The binder covered a surface of a Flavobacteriaceae thioredoxin family protein formed mainly by loops, together with the edge of a strand and parts of nearby helices. The site included the region around the protein's WCGPC motif.

Target sequence: MKHLLIALIFPLLFGTTSTNKVIGDVEWSTDYETVIKKAKKGDKNIILYFTGSDWCGPCKMLKKDLFATEEFKEIAKHYELLYIDIPRNNDLLTEKQLKHNMDLMAKYNKKGVFPNLKVLDSKGREKGALHGYSMNGEVQHHIKFLKKYMD

Starting binder sequence: DLSNFPYSDHFILIVTEEKLKKLKKRYERVYKRLKDNDNVALLFWAEPGPNGTYFVHIEIYSDDFDLVEEIAEEFLNGDDDDQ

Co-folded model of the target and the binder:
Amino acid sequence: MKHLLIALIFPLLFGTTSTNKVIGDVEWSTDYETVIKKAKKGDKNIILYFTGSDWCGPCKMLKKDLFATEEFKEIAKHYELLYIDIPRNNDLLTEKQLKHNMDLMAKYNKKGVFPNLKVLDSKGREKGALHGYSMNGEVQHHIKFLKKYMD
Amino acid sequence: DLSNFPYSDHFILIVTEEKLKKLKKRYERVYKRLKDNDNVALLFWAEPGPNGTYFVHIEIYSDDFDLVEEIAEEFLNGDDDDQ
Repeated sequence: MKHLLIALIFPLLFGTTSTNKVIGDVEWSTDYETVIKKAKKGDKNIILYFTGSDWCGPCKMLKKDLFATEEFKEIAKHYELLYIDIPRNNDLLTEKQLKHNMDLMAKYNKKGVFPNLKVLDSKGREKGALHGYSMNGEVQHHIKFLKKYMD
Repeated sequence: DLSNFPYSDHFILIVTEEKLKKLKKRYERVYKRLKDNDNVALLFWAEPGPNGTYFVHIEIYSDDFDLVEEIAEEFLNGDDDDQ
């Protein structure tokens, strides 16, 4: 009889269909609906980041020069974080995760720009966007952008 | 030497071949406008992407931060696709 209670736990775990991403000590969600719910509950804006993990040089360098830093970690406390990967190799994602990411591309990144760094409010409305990175270690404009929308 | 410019931007567009042809024409117009300006450099190249798409690289270098952003916006927010 007690073994039947363990089986009931499985359905609750099916509510999470994505694998979170950790960069430095900072955890990013890969699920839009999860991020929206958390942002509403916490009264926070959302950082939305579009990347190409296996092809985008500027994206990889932005990960190293911004997202892995202690300064970003402090900024990140004021946001919910959404990481959206559009890889060249589709085997890096499940079919459901790829469809989810392509739907977000159609909604928030219609021009197909990479890297693309956006801030959304908790209703999913775009507050601002910043494209590109010159791979030179100079992230002051990215920092200024993210600080502008922290509230 | 591109390393002498204090401001730069590098972004990549995923586009169809049709859009690539439009972007090449836009690059040619922007390049002609800029070619006599020693304070700016513009690089444009493409490589094959998945499923018949292309990765189009746009690099902008300048002494003028506002000029880097202005040129980037011409490639991102040009009026030919939203008309």

All structures and binding effects described here were predicted by computation, and none was measured. In the starting model, the binder's first strand made backbone hydrogen bonds to target G112, F114 and Y133, while its third strand and second helix touched the flanks of the site. Each variant was made from the best design so far, the incumbent, and compared with it.

The first variant, F11H, L13H and L76D, greatly decreased predicted affinity. All three original side chains had rested against target V113. Their replacements still reached it, and binder D76 hydrogen-bonded to target H131, but surrounding a valine with polar groups probably sacrificed hydrophobic burial.

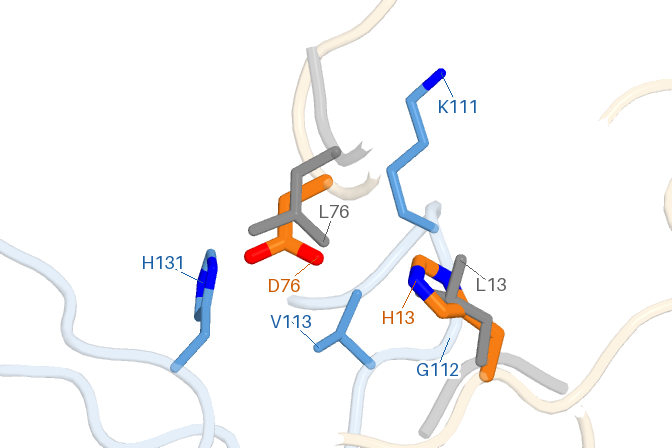
L76D and L13H near target K111, V113 and H131, with old side chains in gray, new ones in orange and target residues in blue. Throughout, dashed lines are the polar contacts of just the one model drawn; a bond that most other predictions lack is treated as absent in the text.

F11S, I12W and L13N also gave a far poorer predicted binder. The original residues had covered target V113 and H131 on one side of the strand and W55, C56 and P58 on the other. The variant could not be placed reliably on the target, so its contacts could not be interpreted.

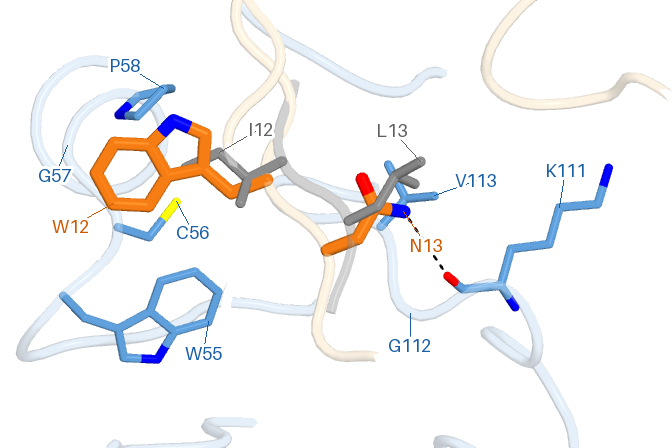
I12W and L13N with target W55, C56, P58 and V113.

Combining S8Y, D9I and F55N was predicted to weaken binding severely. The substitutions removed side chains at positions that had hydrogen-bonded to target S134 and H131, along with a ring lying against target W55 and R88. Again the binding mode was uncertain, leaving the cause unresolved.

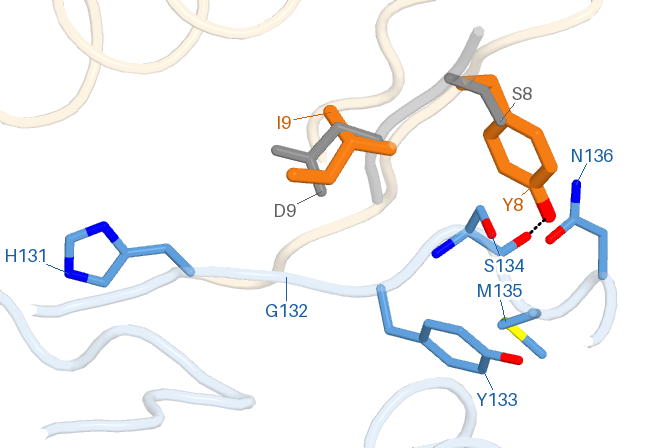
D9I and S8Y beside target H131, Y133 and S134.

With D9N and F55L, predicted affinity increased. Binder D9 had hydrogen-bonded to target H131, whereas N9 bonded to the backbone of both H131 and Y133 and lay against G132. An amide can donate as well as accept hydrogen bonds, which may suit this exposed backbone. Binder L55 kept target W55 but lost R88, which formed a salt bridge with binder E47. Neither substitution could be credited alone, and both were carried forward.

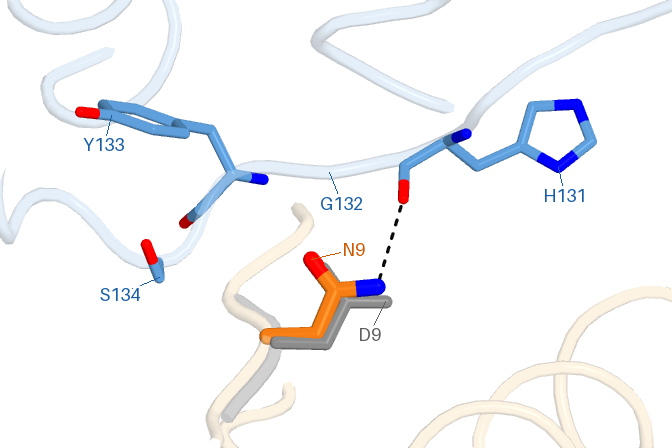
D9N alongside target H131, G132 and Y133.

I14L, L55Y and L76I were predicted to strengthen binding further. Binder L14 retained the backbone bond to target G112 and the contact with F114, though it lost W55. Binder Y55 touched target W55 and regained R88, while I76 added target K111 to its contacts with V113 and H131. Broader coverage of the flanks may have been responsible. This variant became the incumbent.

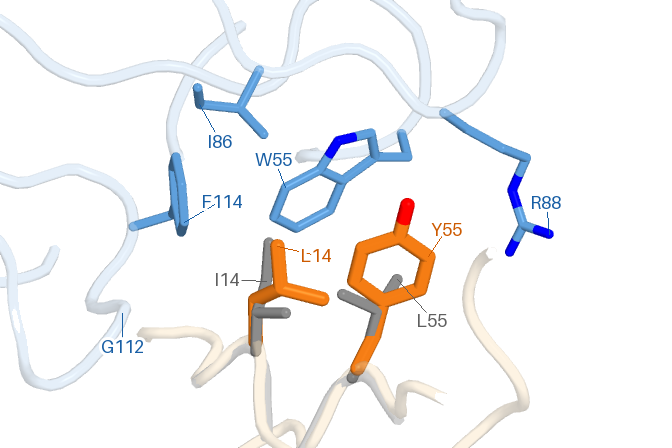
I14L and L55Y with target W55, R88, G112 and F114.

P6F, S8I and E47R produced a poorer predicted binder. Binder I8 exchanged a hydrogen bond to the backbone of target S134 for simple contact, and F6 and R47 lost the marginal contacts of their predecessors. Target R88 also parted from binder Y55, possibly repelled by the new arginine.

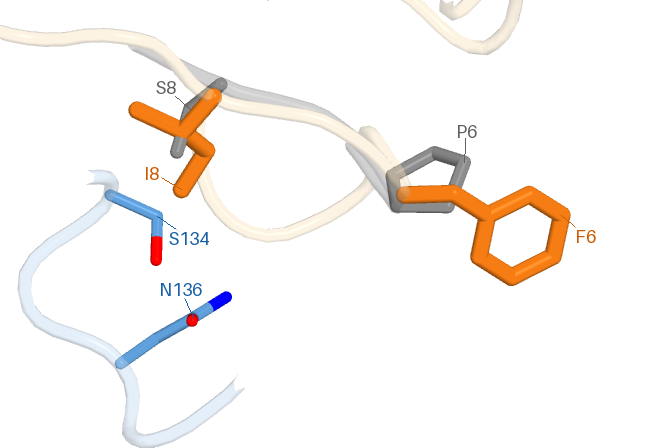
S8I and P6F near target S134 and N136.

N9D with E47K left predicted affinity essentially unchanged, and the incumbent stayed. Binder D9 still hydrogen-bonded to target H131 and the Y133 backbone, while K47 made no lasting contact. This tolerance cautioned against attributing the earlier gain to asparagine alone.

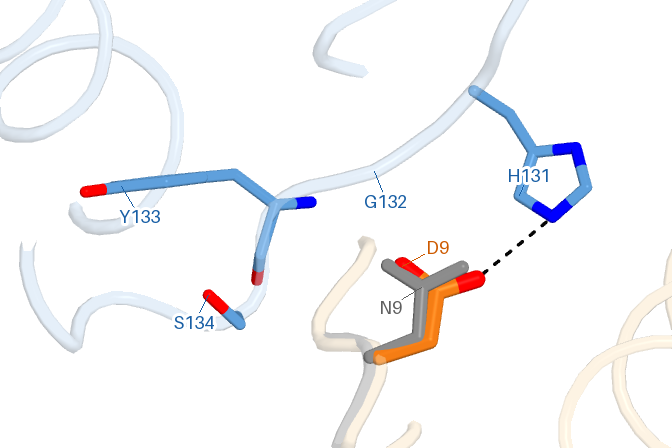
N9D beside target H131, G132 and Y133.

Predicted affinity decreased with N9Q, I12Y and L13F. Binder Q9 kept the bond to the target Y133 backbone but lost that to H131, and I76 no longer reached target K111. The two new rings touched the same residues as before, so the contacts did not show whether their bulk contributed.

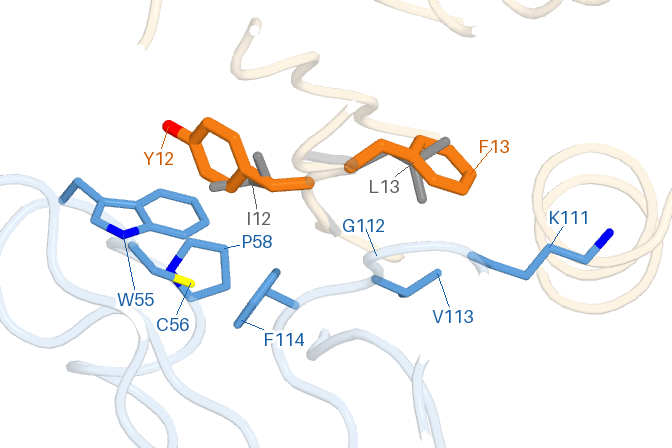
I12Y and L13F with target W55, C56, P58 and V113.

F11Q, I12L and E47K were predicted to weaken binding markedly. Binder Q11 lost the phenylalanine's contact with target V113 and only grazed nearby residues, while L12 lost target C56. Since E47K had been tolerated alongside N9D, the strand substitutions were the likelier cause.

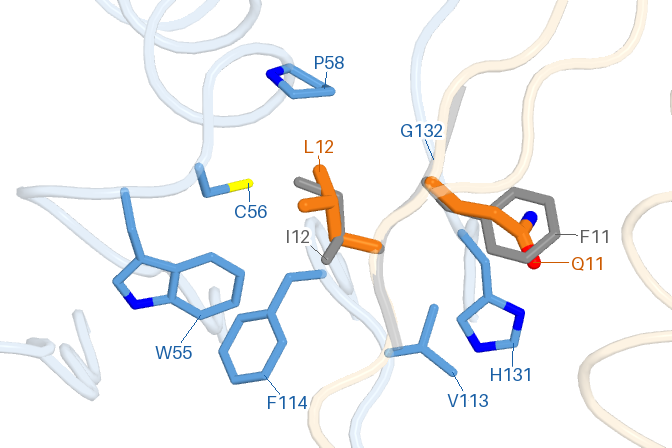
I12L and F11Q with target W55, C56, P58, V113 and H131.

A large fall in predicted affinity followed N9Y, I12S and I76S. Binder Y9 lacked the bond to target Y133. Binder S12 kept its backbone pairing and target W55 but lost C56 and P58, and both S76 and F11 were out of contact with target V113. The small, polar serines presumably left both nonpolar patches poorly covered.

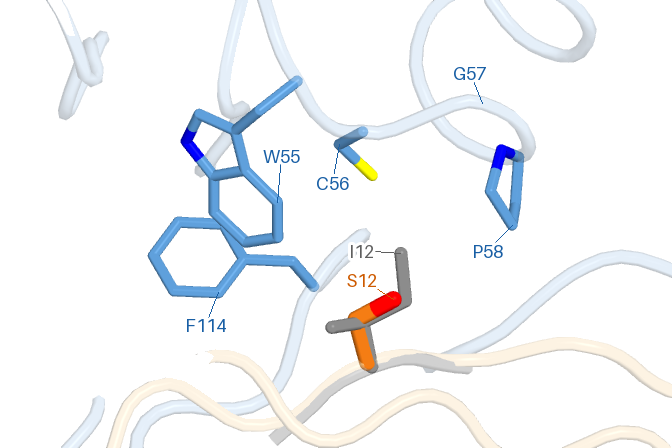
I12S facing target W55, C56, P58 and F114.

The variant carrying F11Q, I12F and L14M was a much poorer predicted binder. Binder Q11 only brushed target V113, F12 lost target C56, and N9 lost its bond to target Y133. Binder M14 newly reached target I86, but any benefit was apparently outweighed.

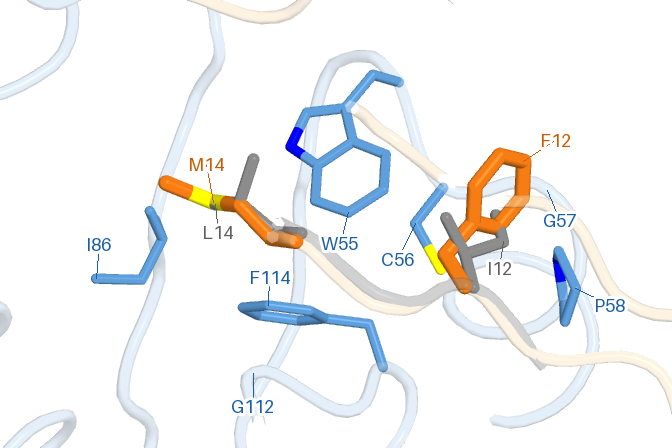
I12F and L14M with target W55, C56, P58, I86 and F114.

Y55F, F65Y and A72T made no appreciable difference to predicted binding. Binder F55 kept target W55 but not R88, Y65 met target H141 as phenylalanine had, and T72 came just within reach of target H131. The hydroxyl of binder Y55 thus appeared dispensable in this combination, although the incumbent was retained.

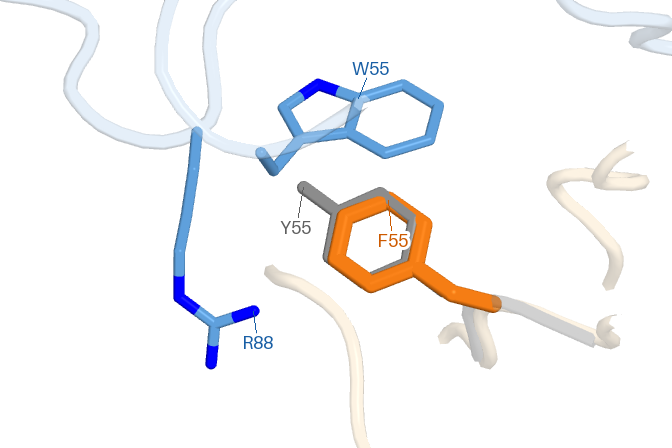
Y55F next to target W55 and R88.

Predicted affinity held steady with H10Y and G49S. Like histidine, binder Y10 lay against target P58 and M135 and paired with the Y133 backbone, suggesting that either ring fitted. Binder S49 lost only a marginal contact with target R88. Neither substitution was kept.

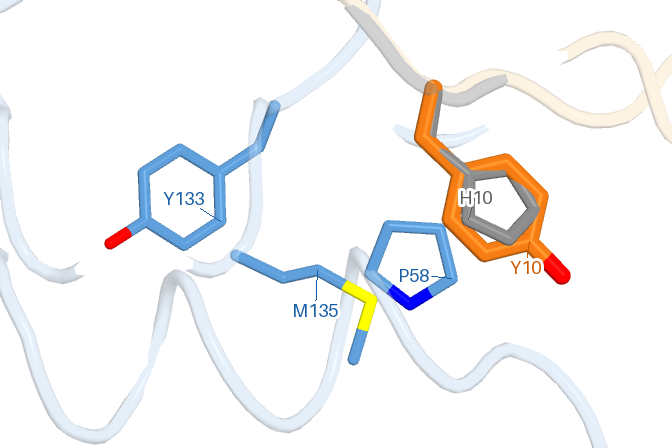
H10Y among target P58, Y133 and M135.

L13R and I76V gave a comparable predicted binder and were not adopted. Binder R13 still touched target V113, plausibly through its aliphatic stem, and hydrogen-bonded to the target K111 backbone. The smaller V76 lost target K111 but preserved nonpolar contact with V113 and H131.

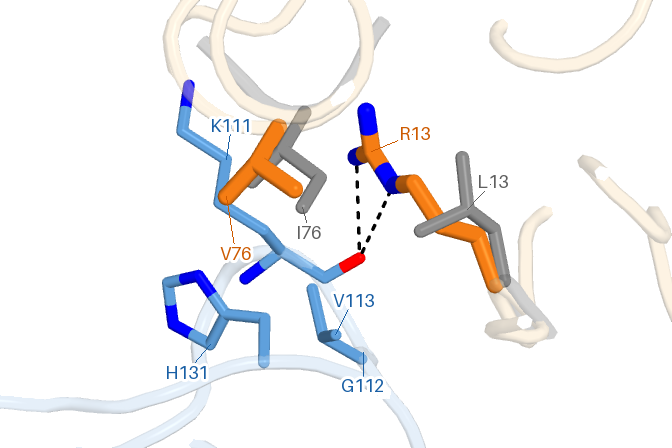
I76V and L13R around target K111, V113 and H131.

H10Y paired with K19T was likewise neutral for predicted affinity, leaving the incumbent in place. The tyrosine again reproduced the histidine's contacts. Binder T19 removed a positive charge near target K111, and the lack of benefit suggested that this repulsion was minor.

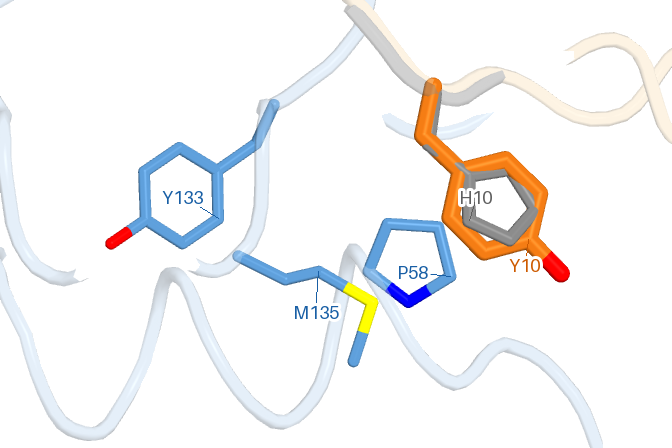
H10Y with target P58, Y133 and M135.

I12F and Y55E decreased predicted affinity. Binder F12 kept the isoleucine's partners, and E55 formed a salt bridge with target R88 while still touching W55. However, binder F11 lost target V113. The ion pair may not have compensated for this loss and for the removal of a ring beside the target tryptophan.

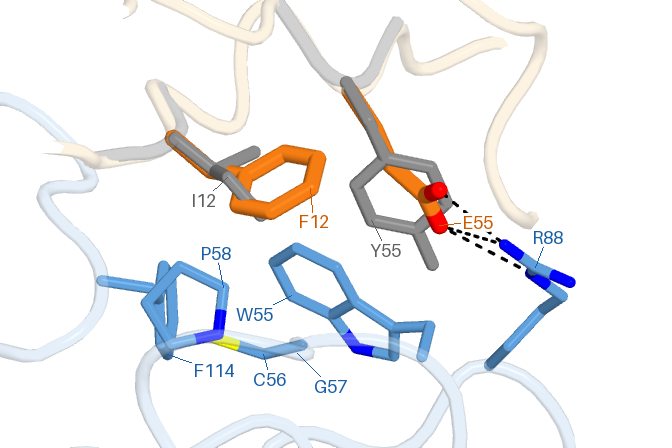
I12F and Y55E with target W55, C56, P58 and R88.

The best design was therefore the fifth variant, which differed from the start by D9N, I14L, F55Y and L76I. It was a better predicted binder than the starting design, and its interface was modelled with confidence.

Final binder sequence: DLSNFPYSNHFILLVTEEKLKKLKKRYERVYKRLKDNDNVALLFWAEPGPNGTYYVHIEIYSDDFDLVEEIAEEFINGDDDDQ

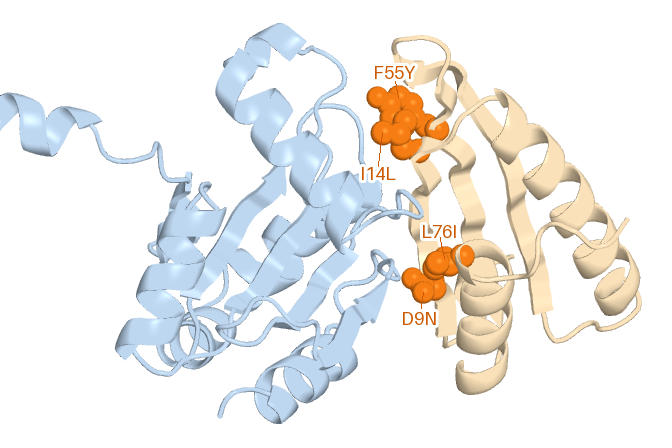
The final complex, with the target in pale blue, the binder in pale orange and side chains that differ from the start as orange spheres.

The predictions favored a binder strand whose positions 10, 12 and 14 paired with the backbone of target Y133, F114 and G112, with nonpolar side chains covering the surface on either side. Isoleucine at binder position 12 suited target W55, C56 and P58, and phenylalanine at 11 suited target V113. Every variant that changed either was predicted to bind more weakly, although none changed one alone. Around them, the models favored an aliphatic residue at binder position 76 against target V113, leucine at 14 against target F114, and an aromatic residue or leucine at 55 against target W55. Asparagine or aspartate at binder position 9 supplied hydrogen bonds to target H131 and Y133, position 10 accepted histidine or tyrosine, and position 13 accepted leucine or arginine. The substitutions to avoid, on these predictions, were polar residues at binder positions 11, 55 and 76 and either shrinking or enlarging position 12, even where the variant gained a hydrogen bond or salt bridge.